The target is the bacterial molybdenum cofactor biosynthesis protein MoaD.

Target sequence: MKIKYFAYLRDTTHTAAEHYSQPAATIGDLLEVLCQRYGPGFSRWIRTPEGGISTIAIILINGKDIRDGAWVDTPLSPEDEICIFPPVAGG

Starting minibinder sequence: DSSTDAEFDKIFDELIEKAKKSGDPEAVVNIYAKKFLKLMKRAGMEVSEERVLEMLRSEVKYFLQ

The predicted pose of the binder on its target:
Amino acid sequence: MKIKYFAYLRDTTHTAAEHYSQPAATIGDLLEVLCQRYGPGFSRWIRTPEGGISTIAIILINGKDIRDGAWVDTPLSPEDEICIFPPVAGG
Amino acid sequence: DSSTDAEFDKIFDELIEKAKKSGDPEAVVNIYAKKFLKLMKRAGMEVSEERVLEMLRSEVKYFLQ
Repeated sequence: MKIKYFAYLRDTTHTAAEHYSQPAATIGDLLEVLCQRYGPGFSRWIRTPEGGISTIAIILINGKDIRDGAWVDTPLSPEDEICIFPPVAGG
Repeated sequence: DSSTDAEFDKIFDELIEKAKKSGDPEAVVNIYAKKFLKLMKRAGMEVSEERVLEMLRSEVKYFLQ
């Protein structure tokens, strides 16, 4: 699957996009892997203080907002395109 | 398409720059939300205006403190 990072997320990933080929059943599983990969600078943008995924972030699977579907439980397929528009984070 | 992706980043940068210099940051947010939505529609993204406003307000609020 292809992941695109927008705005301030690129400052933590150092890339605009990447191909992700490892298993991830849901978008929530993928986001957890990305938070671990890119560290607290990324996870601080994506997570709430309670540890869940920020509802302010706009996360799209094939152009469709996960908030209109099953949120973090939305299933993924290997050919999906994911766009992550960040919530605000500290700087 | 990387040029469309770059346009989203440009909107984020311009929003913050303009909002910092404006006496009415909410008006700036409304203008840039419409630009953002137009780009999203062109890119085949299905996102409501309310979602875009929520996100952009958060950006401006953070960077203006």

All structures and binding outcomes here were predicted by computation, and none was measured in an experiment.

## Variant 1

In this model, Asp9Tyr with Phe12Ile appeared to leave the binder worse at binding the target. In the binder's first helix, Asp9 had formed a salt bridge with target Arg10 and a hydrogen bond to the backbone of target Ala7, while Phe12 had rested against target Ala7, Phe85 and Pro86. The variant could not be placed reliably, so its contacts were unknown. Losing either the charge or the ring may have hurt. The starting design remained the baseline.

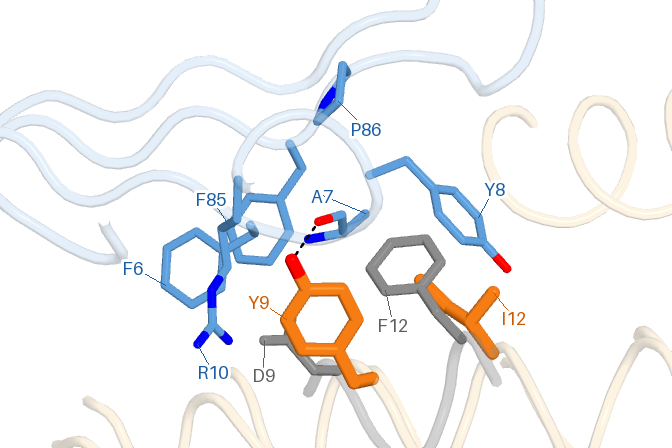
Asp9Tyr and Phe12Ile, with old side chains in gray, new ones in orange and target residues, including Ala7, Arg10 and Phe85, in blue. Each close-up shows one of several predicted models, with close polar atoms joined by dashes; the text follows the consensus of the predictions, so the two can differ.

## Variant 2

After Ser58His and Glu59Gln, the binder was predicted to bind tighter. In the third helix, Ser58 had touched target Ile56 and Val88. The larger histidine kept Ile56 and reached target Pro87, hydrogen bonding to its backbone. Binder Gln59 kept glutamate's contact with target Val88 but lost Tyr8. The new bond or the removal of a charge beside a nonpolar loop may have helped. Both edits entered the baseline.

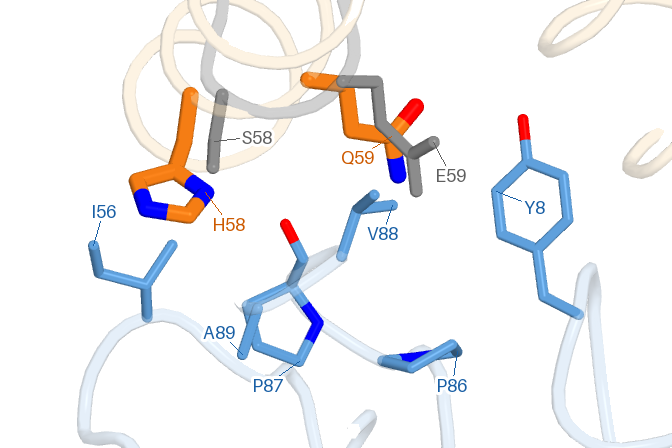
Ser58His and Glu59Gln beside target Tyr8, Ile56, Pro87 and Val88.

## Variant 3

With Asp1Tyr and Phe8Val, the modelled binder appeared to hold the target less tightly. Its first residue went from grazing target Lys4 to lying against target Ala16. In the first helix, Val8 still met target Phe6 and Phe85, but a small side chain probably covered those rings less well than phenylalanine had. Neither edit was kept.

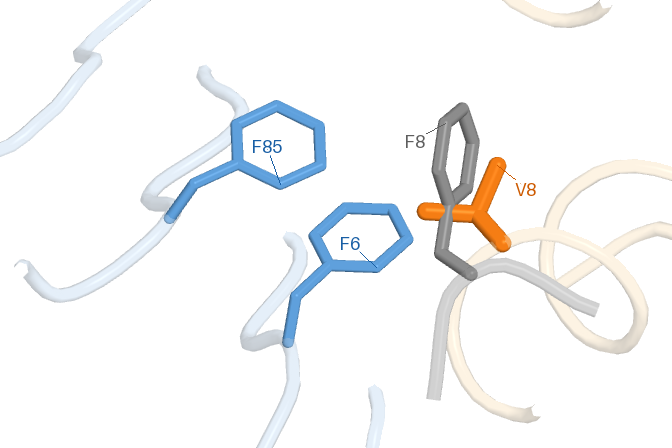
Phe8Val beside target Phe6 and Phe85.

## Variant 4

Predicted affinity after Met45Asn and Met55Val was reduced. Binder loop residue 45 kept target Leu60 but traded Phe85 for Gly63, putting a polar group by a hydrophobic surface. In the third helix, Val55 touched target Ile56 as well as methionine's partner, Ile58. Shortening either methionine could have loosened the fit, and the baseline retained both.

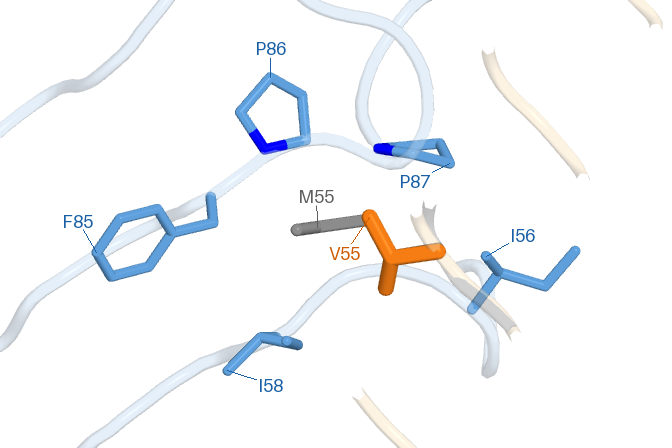
Met55Val with target Ile56, Ile58, Phe85 and Pro87.

## Variant 5

Computed binding after Arg51His and Phe63Met was tentatively unchanged. Both sat in the third helix. His51 preserved arginine's hydrogen bonds to the target backbone at Thr55, Ile56 and Ala57. It replaced a salt bridge to target Asp65 and a like-charge approach to target Arg67 with hydrogen bonds, perhaps an even trade. Binder Phe63 had leaned on target Tyr8 and Val88, whereas Met63 only brushed Tyr8 and Ala89. The baseline stood.

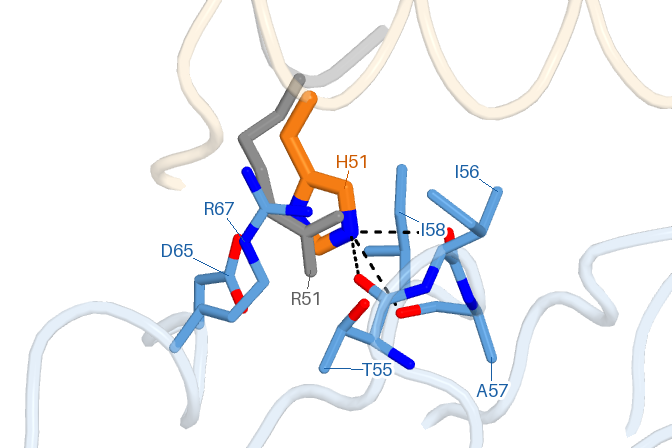
Arg51His with target Thr55, Ile56, Ala57, Asp65 and Arg67.

## Variant 6

In this model, Asp1Trp with Met55Val appeared to weaken binding. Binder Trp1 reached target Arg10 and Ala16, where aspartate had only grazed Lys4. Binder Val55 again touched target Ile56 and Ile58, and binder Arg51 lost its packing against the latter. A second setback involving Val55 suggested that a short, beta-branched residue suited this helical site poorly, though the edit was not tested alone. Both edits were dropped.

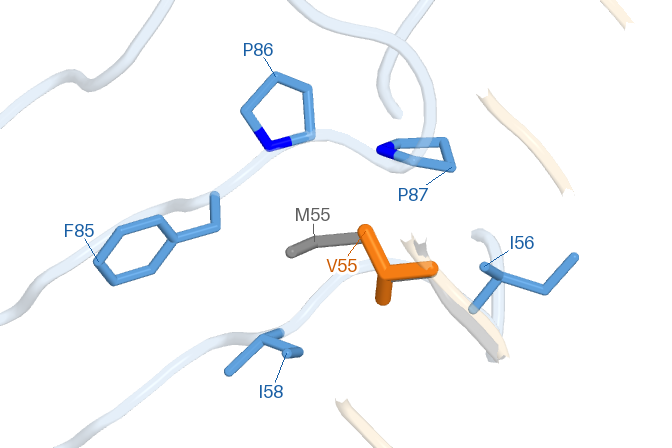
Met55Val near target Ile56, Ile58 and Phe85 through Pro87.

## Variant 7

After Asp5Gln and Glu46Asp, the binder was expected to bind about as before. In the first helix, Gln5 gave up a salt bridge with target Lys4 but hydrogen bonded to the target backbone at Tyr5 and Ala16. Binder loop residue 46 lost its salt bridge to target Lys64 and kept its backbone bond to target Gly63. The new bonds may have compensated, or these salt bridges may have mattered little. The baseline did not change.

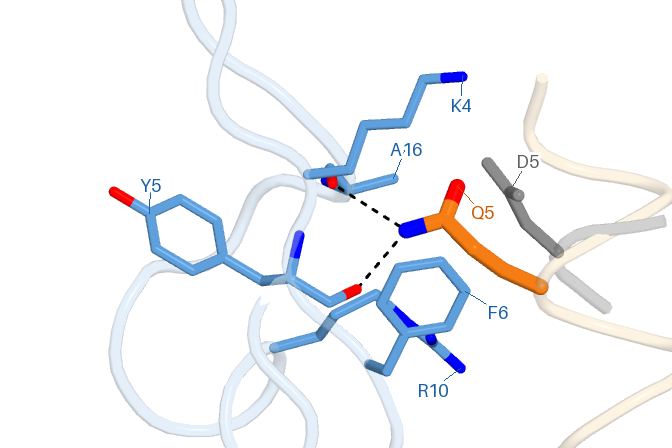
Asp5Gln with target Lys4, Tyr5, Phe6 and Ala16.

## Variant 8

With Asp1Gly and Asp5His, the modelled binder appeared to bind about as tightly. Binder Gly1 made no lasting contact. His5, like glutamine, exchanged the salt bridge to target Lys4 for backbone bonds at target Tyr5 and Ala16. Other contacts were both gained and lost, so position 5 seemed tolerant of different polar residues. Neither edit was carried forward.

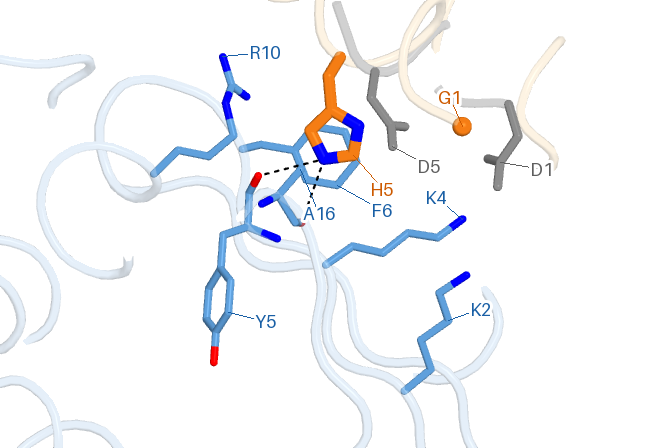
Asp1Gly and Asp5His with target Lys4, Tyr5, Arg10 and Ala16.

## Variant 9

Predicted affinity fell after Phe8Leu and Val52Gln. Binder Leu8 still touched target Phe6 and Phe85. In the third helix, Val52 had skimmed target Ile58, while Gln52 found no stable partner. As with Phe8Val, binder Met40 lost contact with target Ile58, hinting that the ring at position 8 supported the surrounding packing. The baseline was retained.

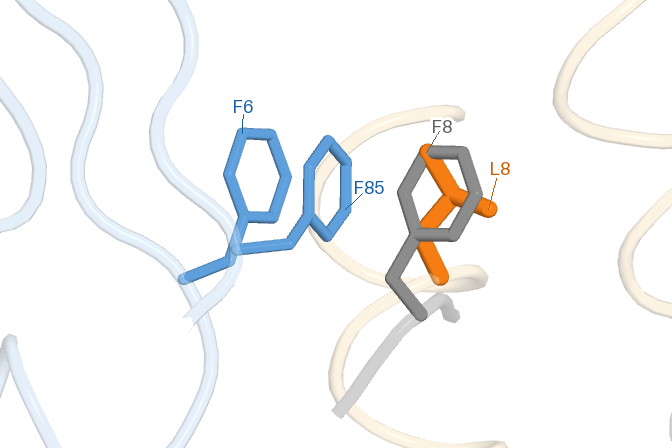
Phe8Leu beside target Phe6 and Phe85.

## Variant 10

Computed binding after Phe12Tyr and Lys18Glu seemed unchanged. Binder Tyr12 kept target Ala7 and Phe85 and added Ala89, but its hydroxyl made no hydrogen bond to the target. Residue 18, also in the first helix, had no persistent target contact with either charge. Keeping a ring at position 12 probably preserved the fit. The edits were not adopted.

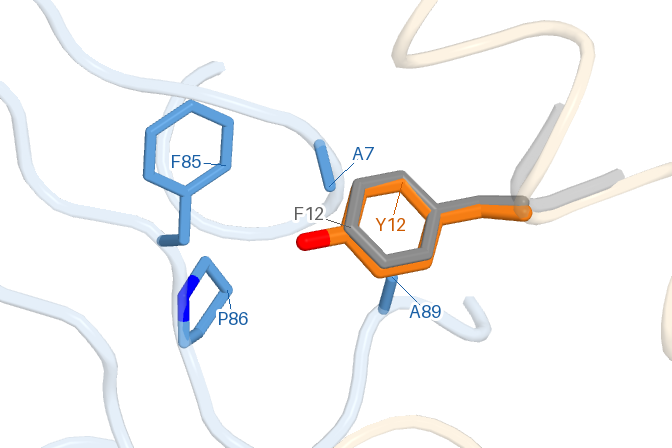
Phe12Tyr with target Ala7, Phe85, Pro86 and Ala89.

## Variant 11

In this model, Asp5Leu with Arg51Leu appeared to leave the binder far worse at binding. No dependable bound arrangement emerged. A leucine side chain could supply neither Asp5's salt bridge to target Lys4 nor Arg51's bonds to the target backbone and Asp65. Since position 5 had tolerated losing its salt bridge, Arg51Leu was the likelier cause, although this remained unproven. Both edits were discarded.

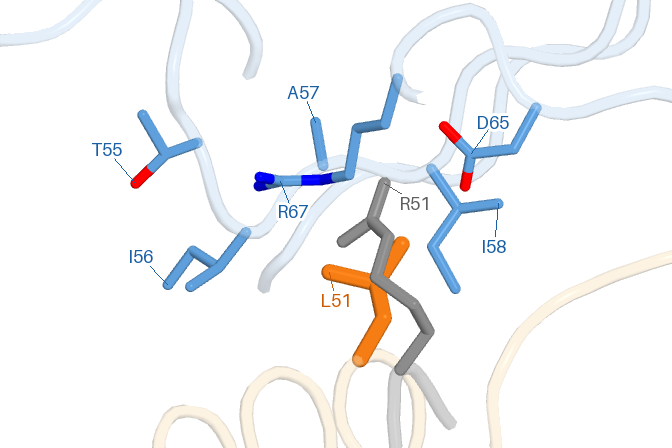
Arg51Leu with target Thr55 through Ile58, Asp65 and Arg67.

## Variant 12

After Phe12Tyr and Met55Leu, the binder was predicted to bind far tighter. Binder Leu55 kept target Ile58 and added Pro87. Binder Tyr12 left target Phe85, lay against Ala7 and Tyr8, and hydrogen bonded to the backbone of target Pro86. Nearby, binder His58 bonded to the backbone of target Val88, and binder Gln59 to target Tyr8.

Tyrosine had brought no gain alongside Lys18Glu, which pointed to Leu55 or to the combination. Leucine, longer than valine and better suited to a helix, may have seated the target loop where these bonds could form. Both edits joined the baseline.

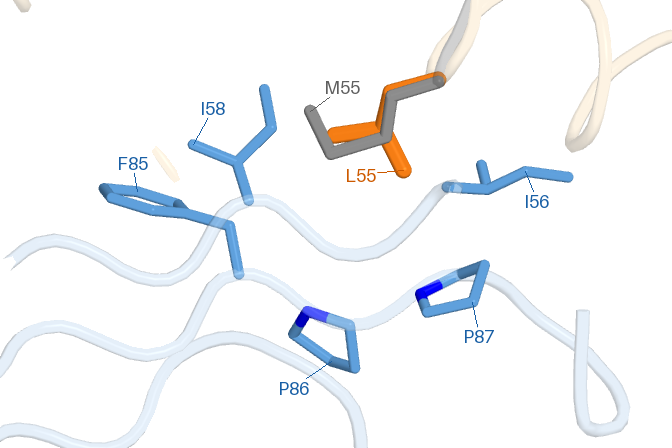
Met55Leu with target Ile58, Phe85, Pro86 and Pro87.

## Variant 13

With Asp9Thr and Glu46Asp, the modelled binder appeared to bind much less tightly. Binder Thr9 made only a hydrogen bond to target Arg10, losing the salt bridge and the bond to target Ala7. Binder Asp46 again kept target Gly63 but lost Lys64. The links from binder Asp5 to target Lys4 and from binder Tyr12 to target Pro86 also vanished. Glu46Asp had been tolerated in an earlier pairing, so Asp9Thr was the stronger suspect. The baseline stood.

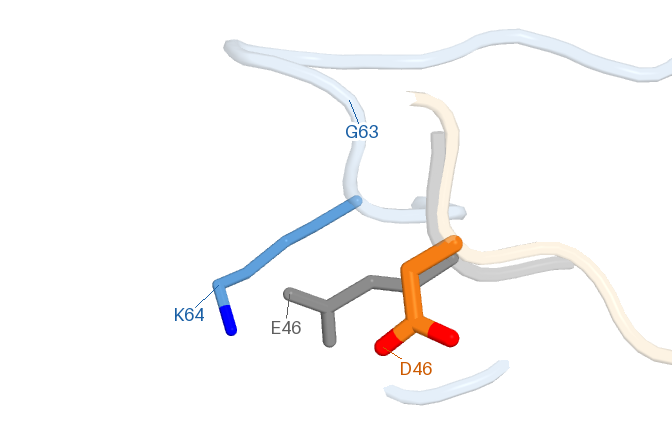
Glu46Asp beside target Gly63 and Lys64.

## Variant 14

Predicted affinity after Phe8Ile and Phe36Met was sharply reduced. The binder sat differently on the target, and Ile8 no longer held target Phe6 or Phe85. In the second helix, Met36 kept target Phe85 and added Ile58. Removing two rings that had shared target Phe85 may have undone the hydrophobic fit that oriented the binder. Neither edit was kept.

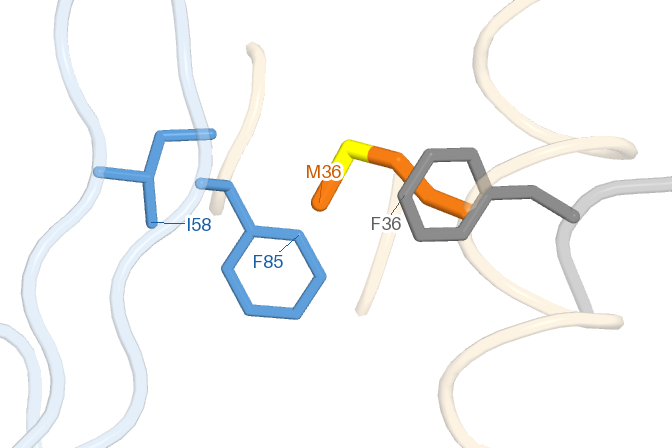
Phe36Met beside target Ile58 and Phe85, with the old binder laid onto the new pose.

## Variant 15

Computed binding after Phe8Ile and Asp9Thr was tentatively reduced. Binder Ile8 still touched target Phe6 and Phe85, while Thr9 rested against target Ala7 and Arg10 without aspartate's polar bonds. Binder Met40 again lost target Ile58. The contacts did not clearly explain why this pair cost less than Asp9Thr with Glu46Asp. The baseline stayed in place.

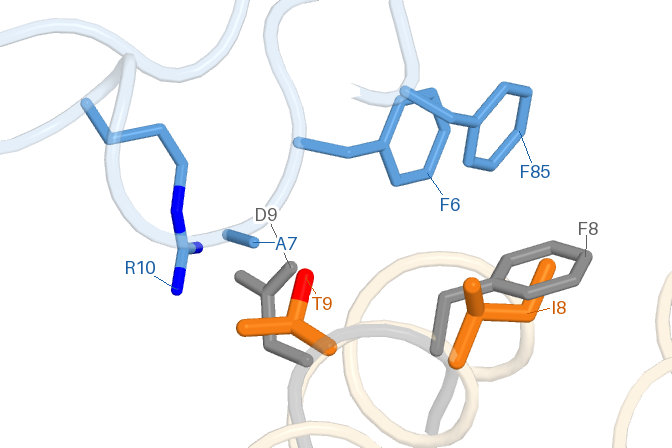
Phe8Ile and Asp9Thr with target Phe6, Ala7, Arg10 and Phe85.

## Variant 16

In this model, Phe8Ile with Gly44Lys appeared to weaken binding greatly. The binder's placement was too uncertain to assign contacts. Its Gly44 had only brushed target Gly63, but glycine permits backbone angles that lysine disfavors. A strained loop may therefore have compounded the loss of the Phe8 ring. Both edits were dropped.

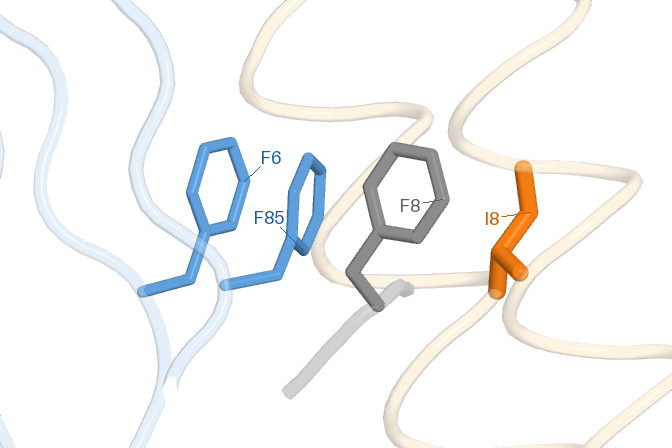
Phe8Ile beside target Phe6 and Phe85, with the variant laid onto the baseline's pose.

## What the target wants

The best design was variant 12, which carried Phe12Tyr, Met55Leu, Ser58His and Glu59Gln. It had a confidently modelled interface and was predicted to bind far better than the start.

Final sequence: DSSTDAEFDKIYDELIEKAKKSGDPEAVVNIYAKKFLKLMKRAGMEVSEERVLELLRHQVKYFLQ

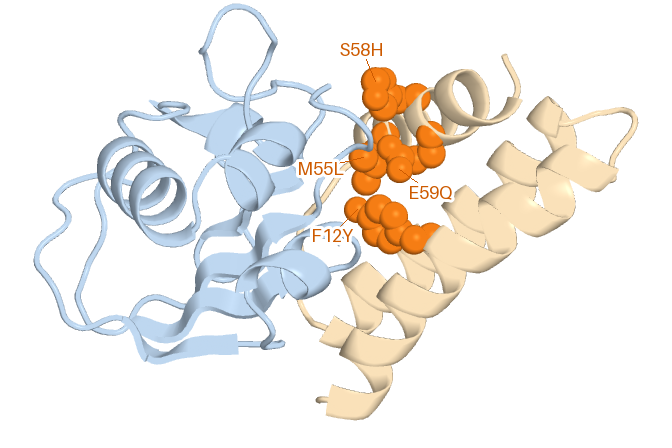
The whole final complex, with the target in pale blue, the binder in pale orange and side chains that differ from the start as orange spheres.

The predictions favored large hydrophobic side chains over target Phe6, Ile58, Leu60 and Phe85, supplied by binder Phe8, Phe36, Met40, Met45 and Val47. Every variant that replaced Phe8 with an aliphatic residue fared worse, though each carried a second edit. Along the target loop from Pro86 to Val88, the favored set was binder Leu55 for packing, with Tyr12, His58 and Gln59 hydrogen bonding to the target backbone.

The predictions also favored aspartate at binder position 9, facing target Arg10, and a hydrogen bond donor, arginine or histidine, at binder position 51. Binder positions 5, 46 and 63 tolerated some change, and edits at position 1 brought no evident gain. The changes to avoid, as far as paired edits could show, were removing the rings at 8, 12 or 36, losing the charge at 9, placing leucine at 51, shortening 45 or 55 to asparagine or valine respectively, and replacing Gly44 with lysine.